Engineer: How does a nanobody grip a surface where greasy side chains lie among charges and exposed backbone, so that burying one risks stripping water from the others? That is the problem on this DUF3168 domain-containing protein from Burkholderiaceae.

The target sequence is: MPSVEGIVHGALKALADGRVYPDLAKTRAAVPYIVYQAVGGIDETTLSGADQLQNTRMQITVWAADRATASSLMQQIRNAMTAEPVRAVPIGAPVSEYEDDTKLYGSRLDFSVWWRP

The starting nanobody is: QVQLQESGGGLVQPGGSLRLSCAASGFTFSDYEMSWVRQAPGEGREWVSSITSDGGWTVYADSVKGRFTIARDNVKNTLYLLMDSLKSDDTAVYYCAKVSFPDNSRNQKIYWGQGTQVTVSS

Structure prediction before any mutation:
Amino acid sequence: MPSVEGIVHGALKALADGRVYPDLAKTRAAVPYIVYQAVGGIDETTLSGADQLQNTRMQITVWAADRATASSLMQQIRNAMTAEPVRAVPIGAPVSEYEDDTKLYGSRLDFSVWWRP
Amino acid sequence: QVQLQESGGGLVQPGGSLRLSCAASGFTFSDYEMSWVRQAPGEGREWVSSITSDGGWTVYADSVKGRFTIARDNVKNTLYLLMDSLKSDDTAVYYCAKVSFPDNSRNQKIYWGQGTQVTVSS
Repeated sequence: MPSVEGIVHGALKALADGRVYPDLAKTRAAVPYIVYQAVGGIDETTLSGADQLQNTRMQITVWAADRATASSLMQQIRNAMTAEPVRAVPIGAPVSEYEDDTKLYGSRLDFSVWWRP
Repeated sequence: QVQLQESGGGLVQPGGSLRLSCAASGFTFSDYEMSWVRQAPGEGREWVSSITSDGGWTVYADSVKGRFTIARDNVKNTLYLLMDSLKSDDTAVYYCAKVSFPDNSRNQKIYWGQGTQVTVSS
């Protein structure tokens, strides 16, 4: 059965020329790129026992050479994550970031994702 | 402590309508997305619908899209599920769910209500 990371990767894989990475980008990744990371998760048994319906908060960050590219790609991410088959719920609004070490512009948004392992 | 209490279930004929309510207390209701989840006899739980904290975004499972409407009233701290065009396959216990999102270092938790039975039979 797919993991929540696999579900999210599948939804985003066509974006950023496929530069979509779990947790961290690969060394010297070309821009723009997307990073996704589960930032919490509950392995709670449902009321009926063995059913493993779960909700995971998925943090998604885009890094780009300029603000316009980061913002545009984040809008595409939001569209992909809220569409079939993921149907995630965005948590708040995108947060702008700037990484001084790399000189890259970031945009980060978390999503609430219901899924079954 | 988080409390969720569902109501409004009952017996209805196919094609009928019901409105479910979930009264919430013990947390700042307007800060959290809320969801409906159902469980048919002998089945695992099935996610039905979710709504953002301010009500601005709603999503639905394919099986209910176009027939069910999720809504919330942040003044009354109440979540709703308006169900139209009910089918026998909608027979289930319906649960209101709140997901707690901890900080970066902590697991989240799902809080469930006790459920309300919806039975659709001819």

Analyst: Every structure and binding change here comes from a computer prediction, with nothing measured in the lab. Numbering runs sequentially along each chain, without an antibody scheme. At the start, the binder's S35, V37, W47, S50, A97, V99, I110 and W112 surround target W114. CDR2 lies against target T82, V89 and P90, while CDR3 reaches target G41, N55 and R57. Each mutant is compared with the baseline, meaning the best binder so far.

Engineer: Is R106Y, in CDR3, harmful or helpful to the complex?

Analyst: Neither; it is predicted to be roughly neutral. The arginine only grazes target G40, whereas the tyrosine rests on target V39 and makes a backbone hydrogen bond with G41. Binder A97 loses contact with target W114, which may offset those gains. The baseline keeps arginine.

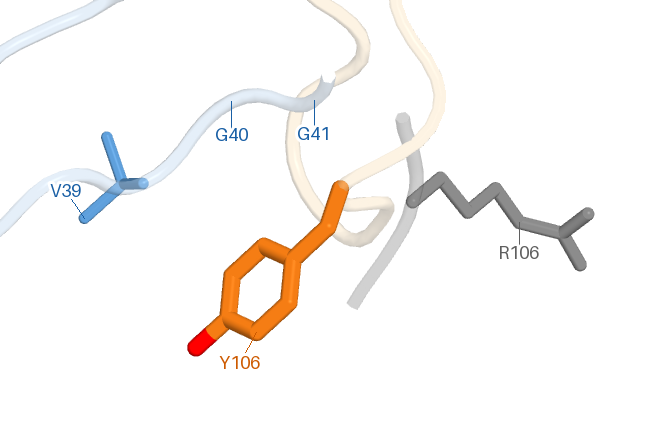
R106Y beside target V39, G40 and G41, with the old side chain gray, the new one orange and target residues blue. In every panel, a dashed line is a polar contact in that particular model; the text follows the consensus of the predictions, so the two can differ.

Engineer: Characterise the binding outcome of S35M, in CDR1.

Analyst: Severely impaired binding is predicted. The serine touches target W114 and hydrogen-bonds to it, while the methionine mutant cannot be placed reliably on the target. A longer side chain with no hydroxyl probably both crowds the indole ring and forfeits the bond. Serine stays.

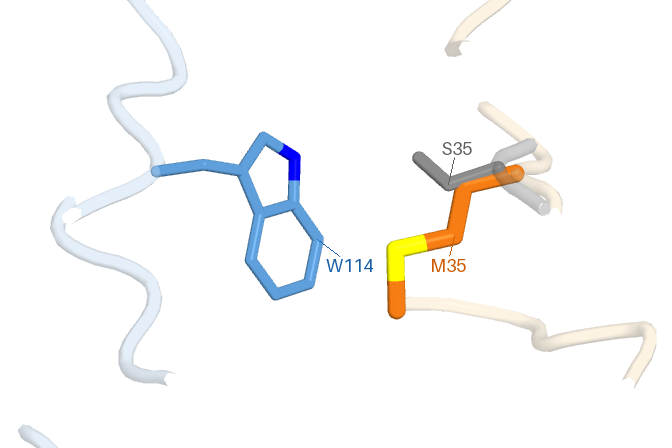
S35M shown with target W114.

Engineer: Does the CDR3 mutant with V99I and Q108G outperform the baseline?

Analyst: No, predicted binding is on par, and neither edit is kept. Isoleucine meets target N55 and W114 just as valine does. Glycine gives up the glutamine's contacts with target G41 and I42 and its hydrogen bond to the N55 backbone. Those seem dispensable, unless the two edits compensate for each other.

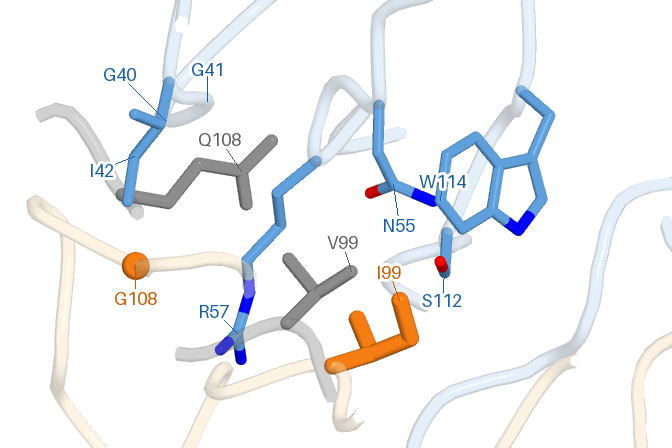
V99I and Q108G with target G41, I42, N55 and W114.

Engineer: Does I110N, in CDR3, help or harm the complex?

Analyst: It harms predicted binding and is dropped. Isoleucine lies against target W114; asparagine meets target D43 instead, and binder P102 picks up target G40. These contacts apparently cannot replace a hydrocarbon cover for the tryptophan.

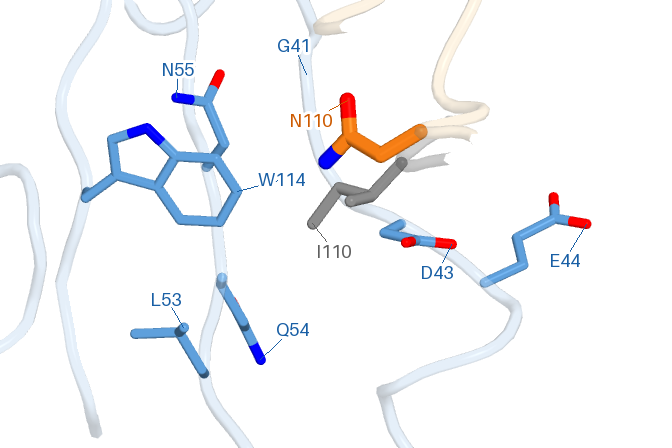
I110N with target D43, N55 and W114.

Engineer: What is the binding outcome of Q108H together with I110H?

Analyst: Binding is predicted to be greatly impaired, so the baseline stands. The glutamine's contacts with target G41, I42 and N55 and the isoleucine's with W114 give way to an uncertain binding arrangement. A polar ring may be a poor substitute for isoleucine, but the two edits cannot be judged separately.

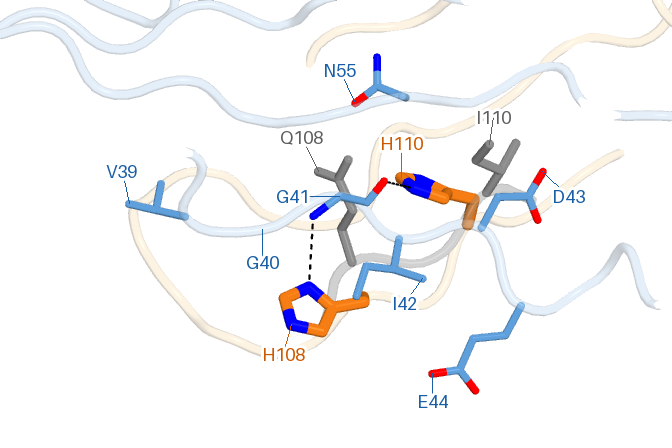
Q108H and I110H with target G41, I42 and N55.

Engineer: Is it correct to say that F101Q, in CDR3, outperforms the baseline?

Analyst: No, the two are computed to perform about equally. Phenylalanine leans on target R57 and I91, and glutamine finds no lasting partner. That suggests the plain ring contributes little in this setting, though the baseline retains it.

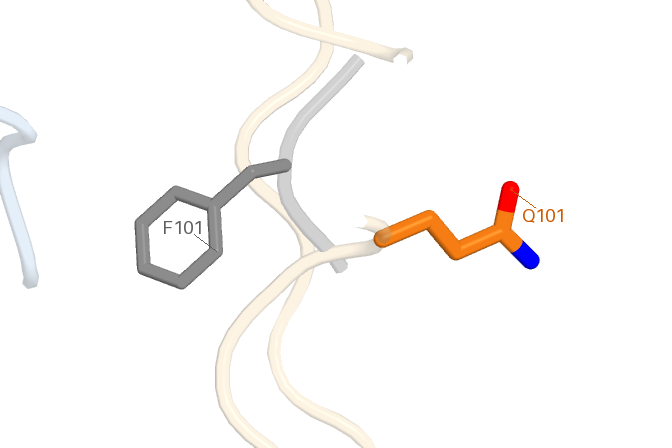
F101Q with the old binder laid onto the new pose, and no target residue close enough to draw.

Engineer: Is I110F harmful or helpful?

Analyst: Harmful, by prediction. Phenylalanine keeps the isoleucine's contact with target W114 and adds T45, Q54 and N55, while binder R106 settles against target G40. The contacts alone do not explain the decline. Since asparagine also fares worse, the position may prefer an aliphatic shape, and isoleucine remains.

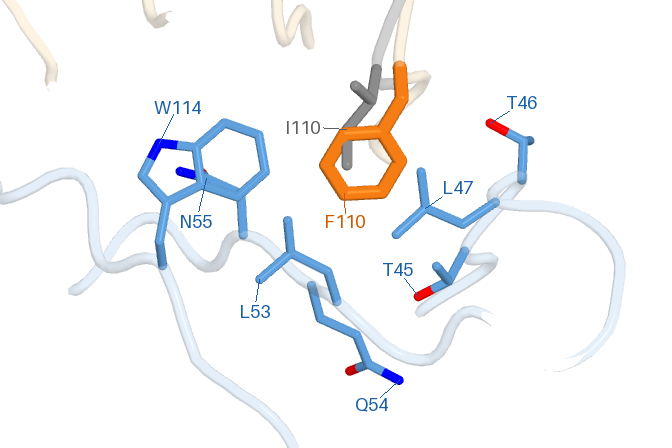
I110F among target T45, Q54, N55 and W114.

Engineer: Characterise the outcome of E33L, in CDR1.

Analyst: Predicted binding is impaired. Glutamate touches target V89 and hydrogen-bonds to target S112. Leucine cannot make that bond, but the mutant's placement is too uncertain to establish this as the cause. Glutamate stays.

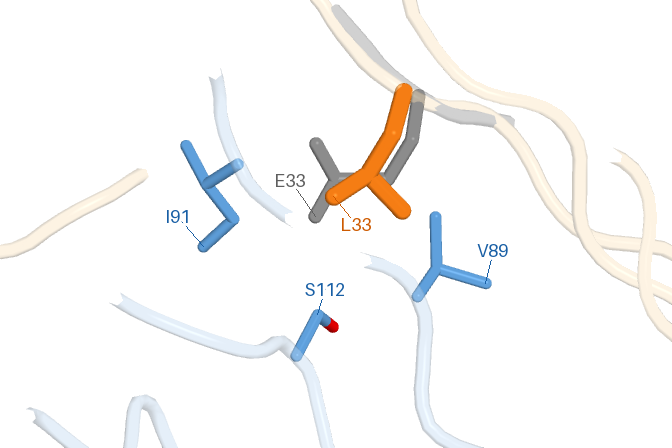
E33L with target V89, I91 and S112.

Engineer: Does F101Y combined with Q108G outperform the baseline?

Analyst: Yes, it is predicted to bind better, and both edits enter the baseline. Tyrosine preserves the ring's contacts with target R57 and I91 and adds hydrogen bonds to target N55 and S112. Glycine trades the glutamine's contacts for a backbone hydrogen bond with target G41. Q108G was part of a neutral pair earlier, which points toward the new hydroxyl without isolating its effect.

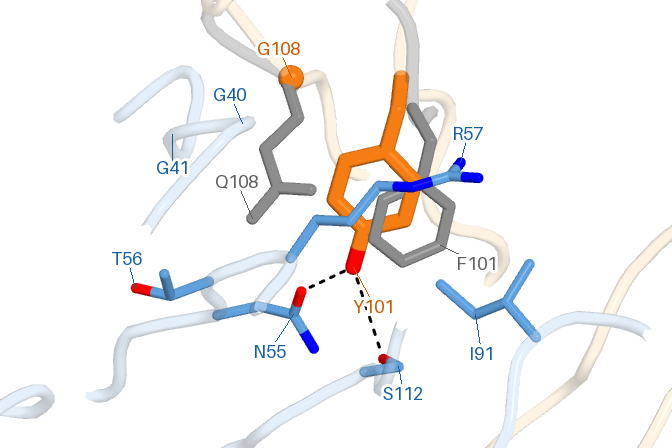
F101Y and Q108G with target G41, N55, R57, I91 and S112.

Engineer: Does N107Y, in CDR3, harm or help the complex?

Analyst: It helps in the prediction and is carried forward. Asparagine merely brushes target G41, while tyrosine lies against target L47, Q54 and W115, plausibly burying more nonpolar surface. Elsewhere, binder R106 gains a salt bridge to target E5, and the backbone of binder Y60 bonds to target R87, although binder K65 also comes near that like charge.

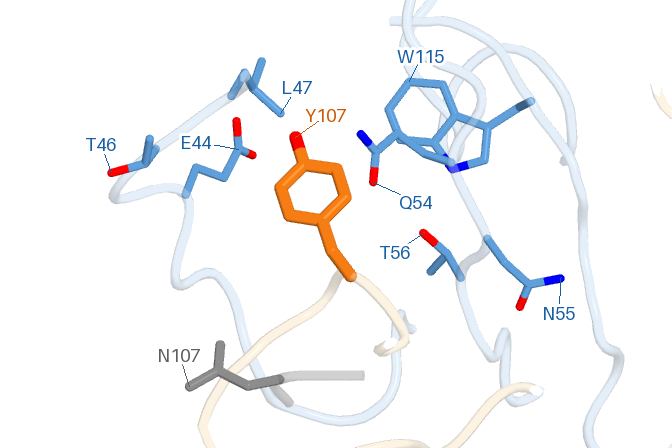
N107Y with target L47, Q54 and W115, the old binder laid onto the new pose.

Engineer: How would you characterise V99L, in CDR3?

Analyst: As a large loss of predicted binding, so valine stays. Both side chains touch target N55 and W114. With leucine, however, binder A97 loses target W114, and binder S50 exchanges contact with target V89 for a hydrogen bond to W114. Isoleucine was tolerated in a pair, so branching next to the backbone may suit this space.

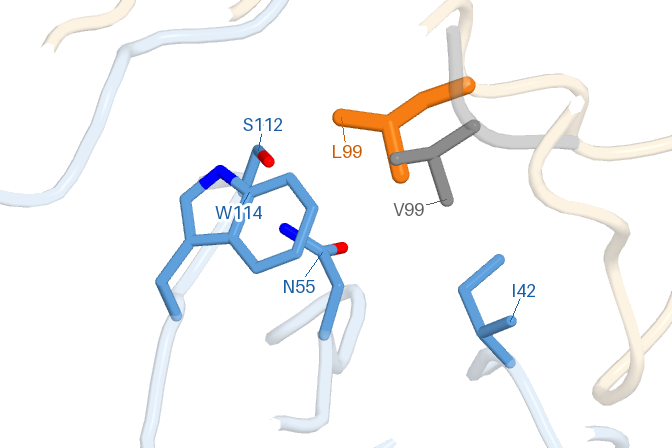
V99L with target I42, N55, S112 and W114.

Engineer: Is it correct to say that W57T, in CDR2, outperforms the baseline?

Analyst: Yes, its computed binding is better, and it becomes the baseline. Tryptophan rests on target R78, T82 and P90, which threonine only skims. Binder Y101 gains packing against target N55, and target R87 loses both its bond to binder Y60 and its closeness to binder K65. Shedding bulk may ease that repulsion or let the rest of the interface settle.

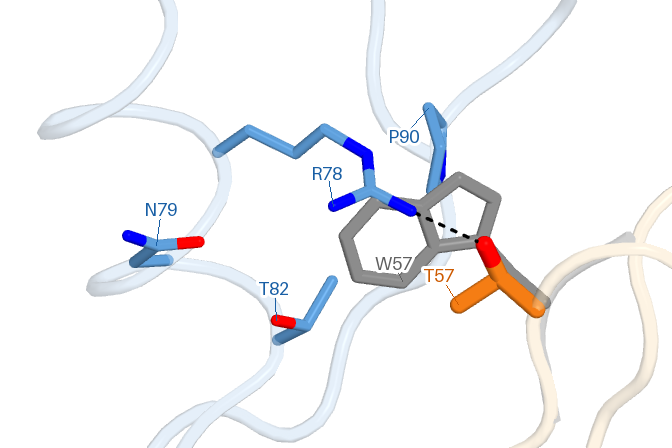
W57T with target R78, T82 and P90.

Engineer: Is I51F, also in CDR2, harmful or helpful?

Analyst: Very harmful to predicted binding, and it is dropped. Isoleucine hardly reaches target V89, yet the mutant has no dependable placement. So slight a contact does not explain this; the larger ring may disturb the nanobody's own packing beneath the loop.

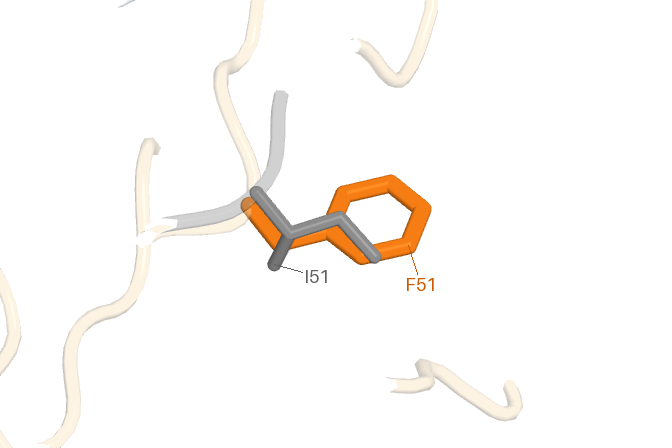
I51F laid onto the earlier design's pose, with no target residue close enough to draw.

Engineer: Characterise the binding outcome of Y101Q.

Analyst: Impaired binding is expected, so tyrosine stays. Glutamine touches target V39 and R57 and bonds to the R57 backbone, but loses the tyrosine's links to target N55, I91 and S112. Binder E33 bonds to S112 instead. Glutamine matched phenylalanine earlier yet trails tyrosine here, which supports a role for a hydroxyl held out on a ring.

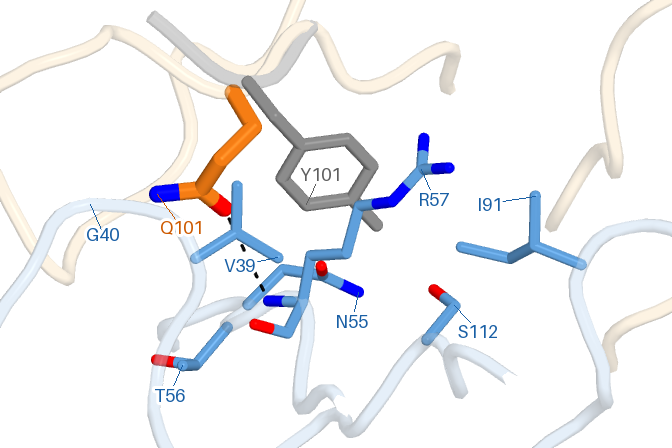
Y101Q with target V39, N55, R57, I91 and S112.

Engineer: With threonine now at binder position 57, does V99L outperform the baseline?

Analyst: No, it is predicted to underperform by a wide margin and is again left out. Leucine keeps the valine's contact with target N55 but loses W114. Binder Y101 also shifts toward target G40, giving up its packing against N55 and I91 and its bond to S112. In both backgrounds, leucine seems to unsettle its neighbours.

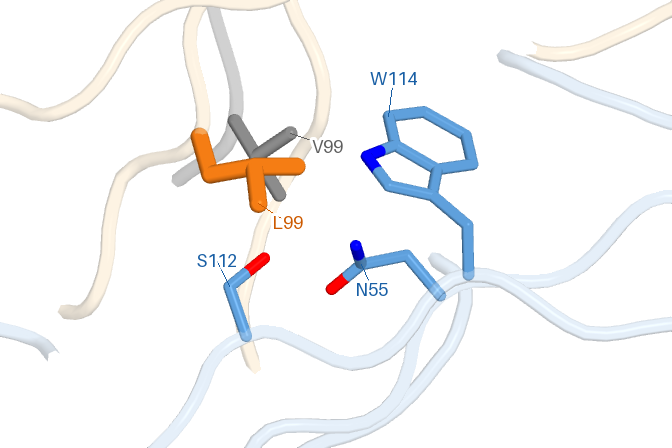
V99L with target N55, S112 and W114.

Engineer: Are E33I and Y107N together helpful or harmful?

Analyst: Harmful, as modelled, and neither is kept. Isoleucine retains the glutamate's contacts with target V89 and S112 but loses I91. Asparagine replaces the tyrosine's packing against target L47, Q54 and W115 with hydrogen bonds to Q54 and T56, and nearby CDR3 backbone bonds rearrange. Losing the ring fits the earlier result at 107, though either edit could contribute.

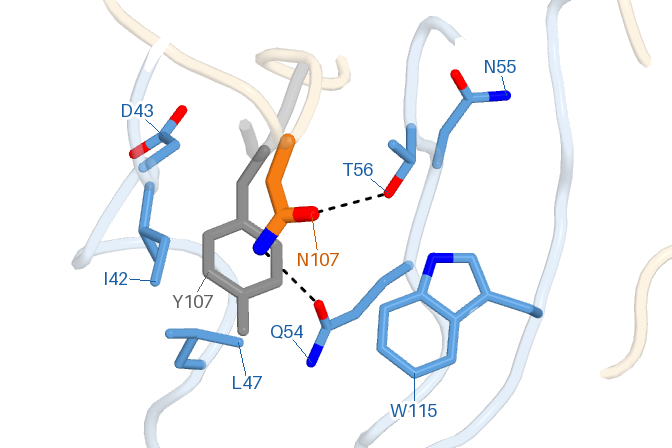
Y107N with target L47, Q54, T56 and W115.

Engineer: What is the binding outcome of N104S, in CDR3?

Analyst: Predicted binding is essentially unchanged, and the baseline stands. Asparagine lightly touches target G40 and D43, and serine is just as peripheral beside G41 and E44. Binder R106 gains target A38 while binder S105 loses its backbone bond to G40. Neither small polar residue appears to bear much load.

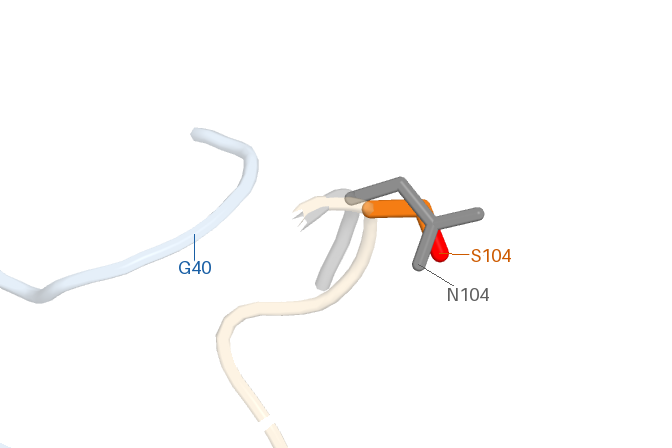
N104S beside target G40.

Engineer: Does the mutant with T52L in CDR2 and R106S in CDR3 outperform the baseline?

Analyst: No, it falls far below in predicted binding, and both edits are dropped. Leucine keeps the threonine's contact with target V89 but loses P90. Serine gives up the arginine's salt bridge to target E5 and its links to D43 and T56, instead touching A38 and V39 and making backbone bonds with V39, G41 and R57. Binder E33, V59 and W112 lose target I91, T82 and W114, respectively. Lost charge pairing, added bulk or both could be responsible.

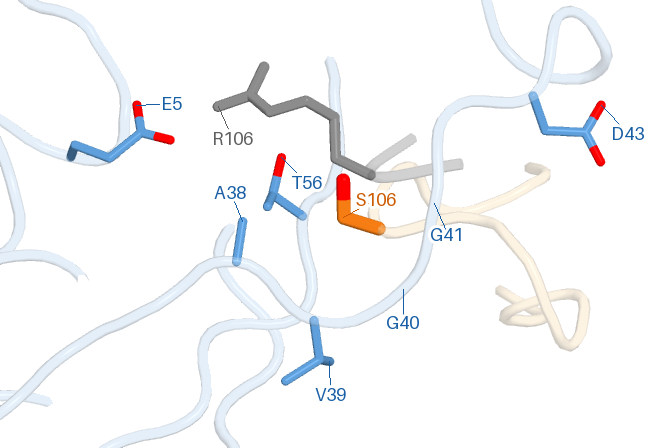
R106S with target E5, V39, G41, D43 and T56.

Engineer: Which design ranks best overall?

Analyst: The one carrying W57T, F101Y, N107Y and Q108G. It is predicted to bind far better than the start, with a confidently modelled interface.

Its sequence is: QVQLQESGGGLVQPGGSLRLSCAASGFTFSDYEMSWVRQAPGEGREWVSSITSDGGTTVYADSVKGRFTIARDNVKNTLYLLMDSLKSDDTAVYYCAKVSYPDNSRYGKIYWGQGTQVTVSS

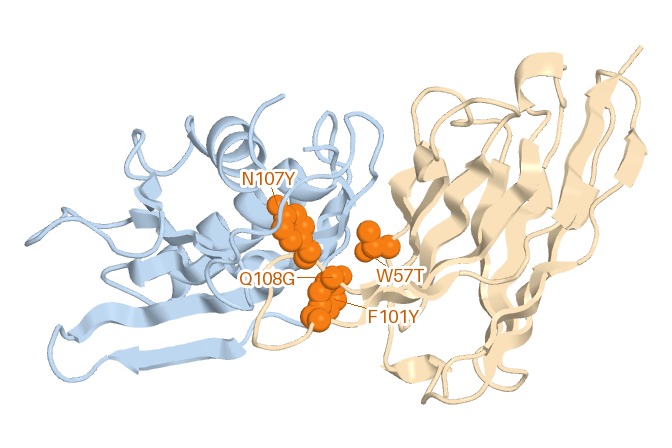
The whole final complex, with the target pale blue, the binder pale orange and side chains that differ from the start as orange spheres.

Engineer: What does this target want from a binder?

Analyst: The predictions favor a closely fitted pocket for target W114, with a small hydrogen-bonding serine at binder position 35, a beta-branched residue at 99 and aliphatic isoleucine at 110. Binder V37, W47, A97 and W112 complete it, though no mutant tests them.

Around that pocket, they favor tyrosine at 101, combining packing with hydrogen bonds to target N55 and S112, and tyrosine at 107 to cover target L47, Q54 and W115. Binder G108 bonds to the backbone of target N55, and small threonine is preferred to tryptophan at 57. Binder E33, T52 and R106 are worth retaining, although the evidence for the last two comes from a paired edit.

They disfavor extra bulk at binder positions 35 and 51, leucine at 33 or 99, and polar or aromatic replacements at 110. On this surface, a side chain's fit appears to matter more than how many residues it touches.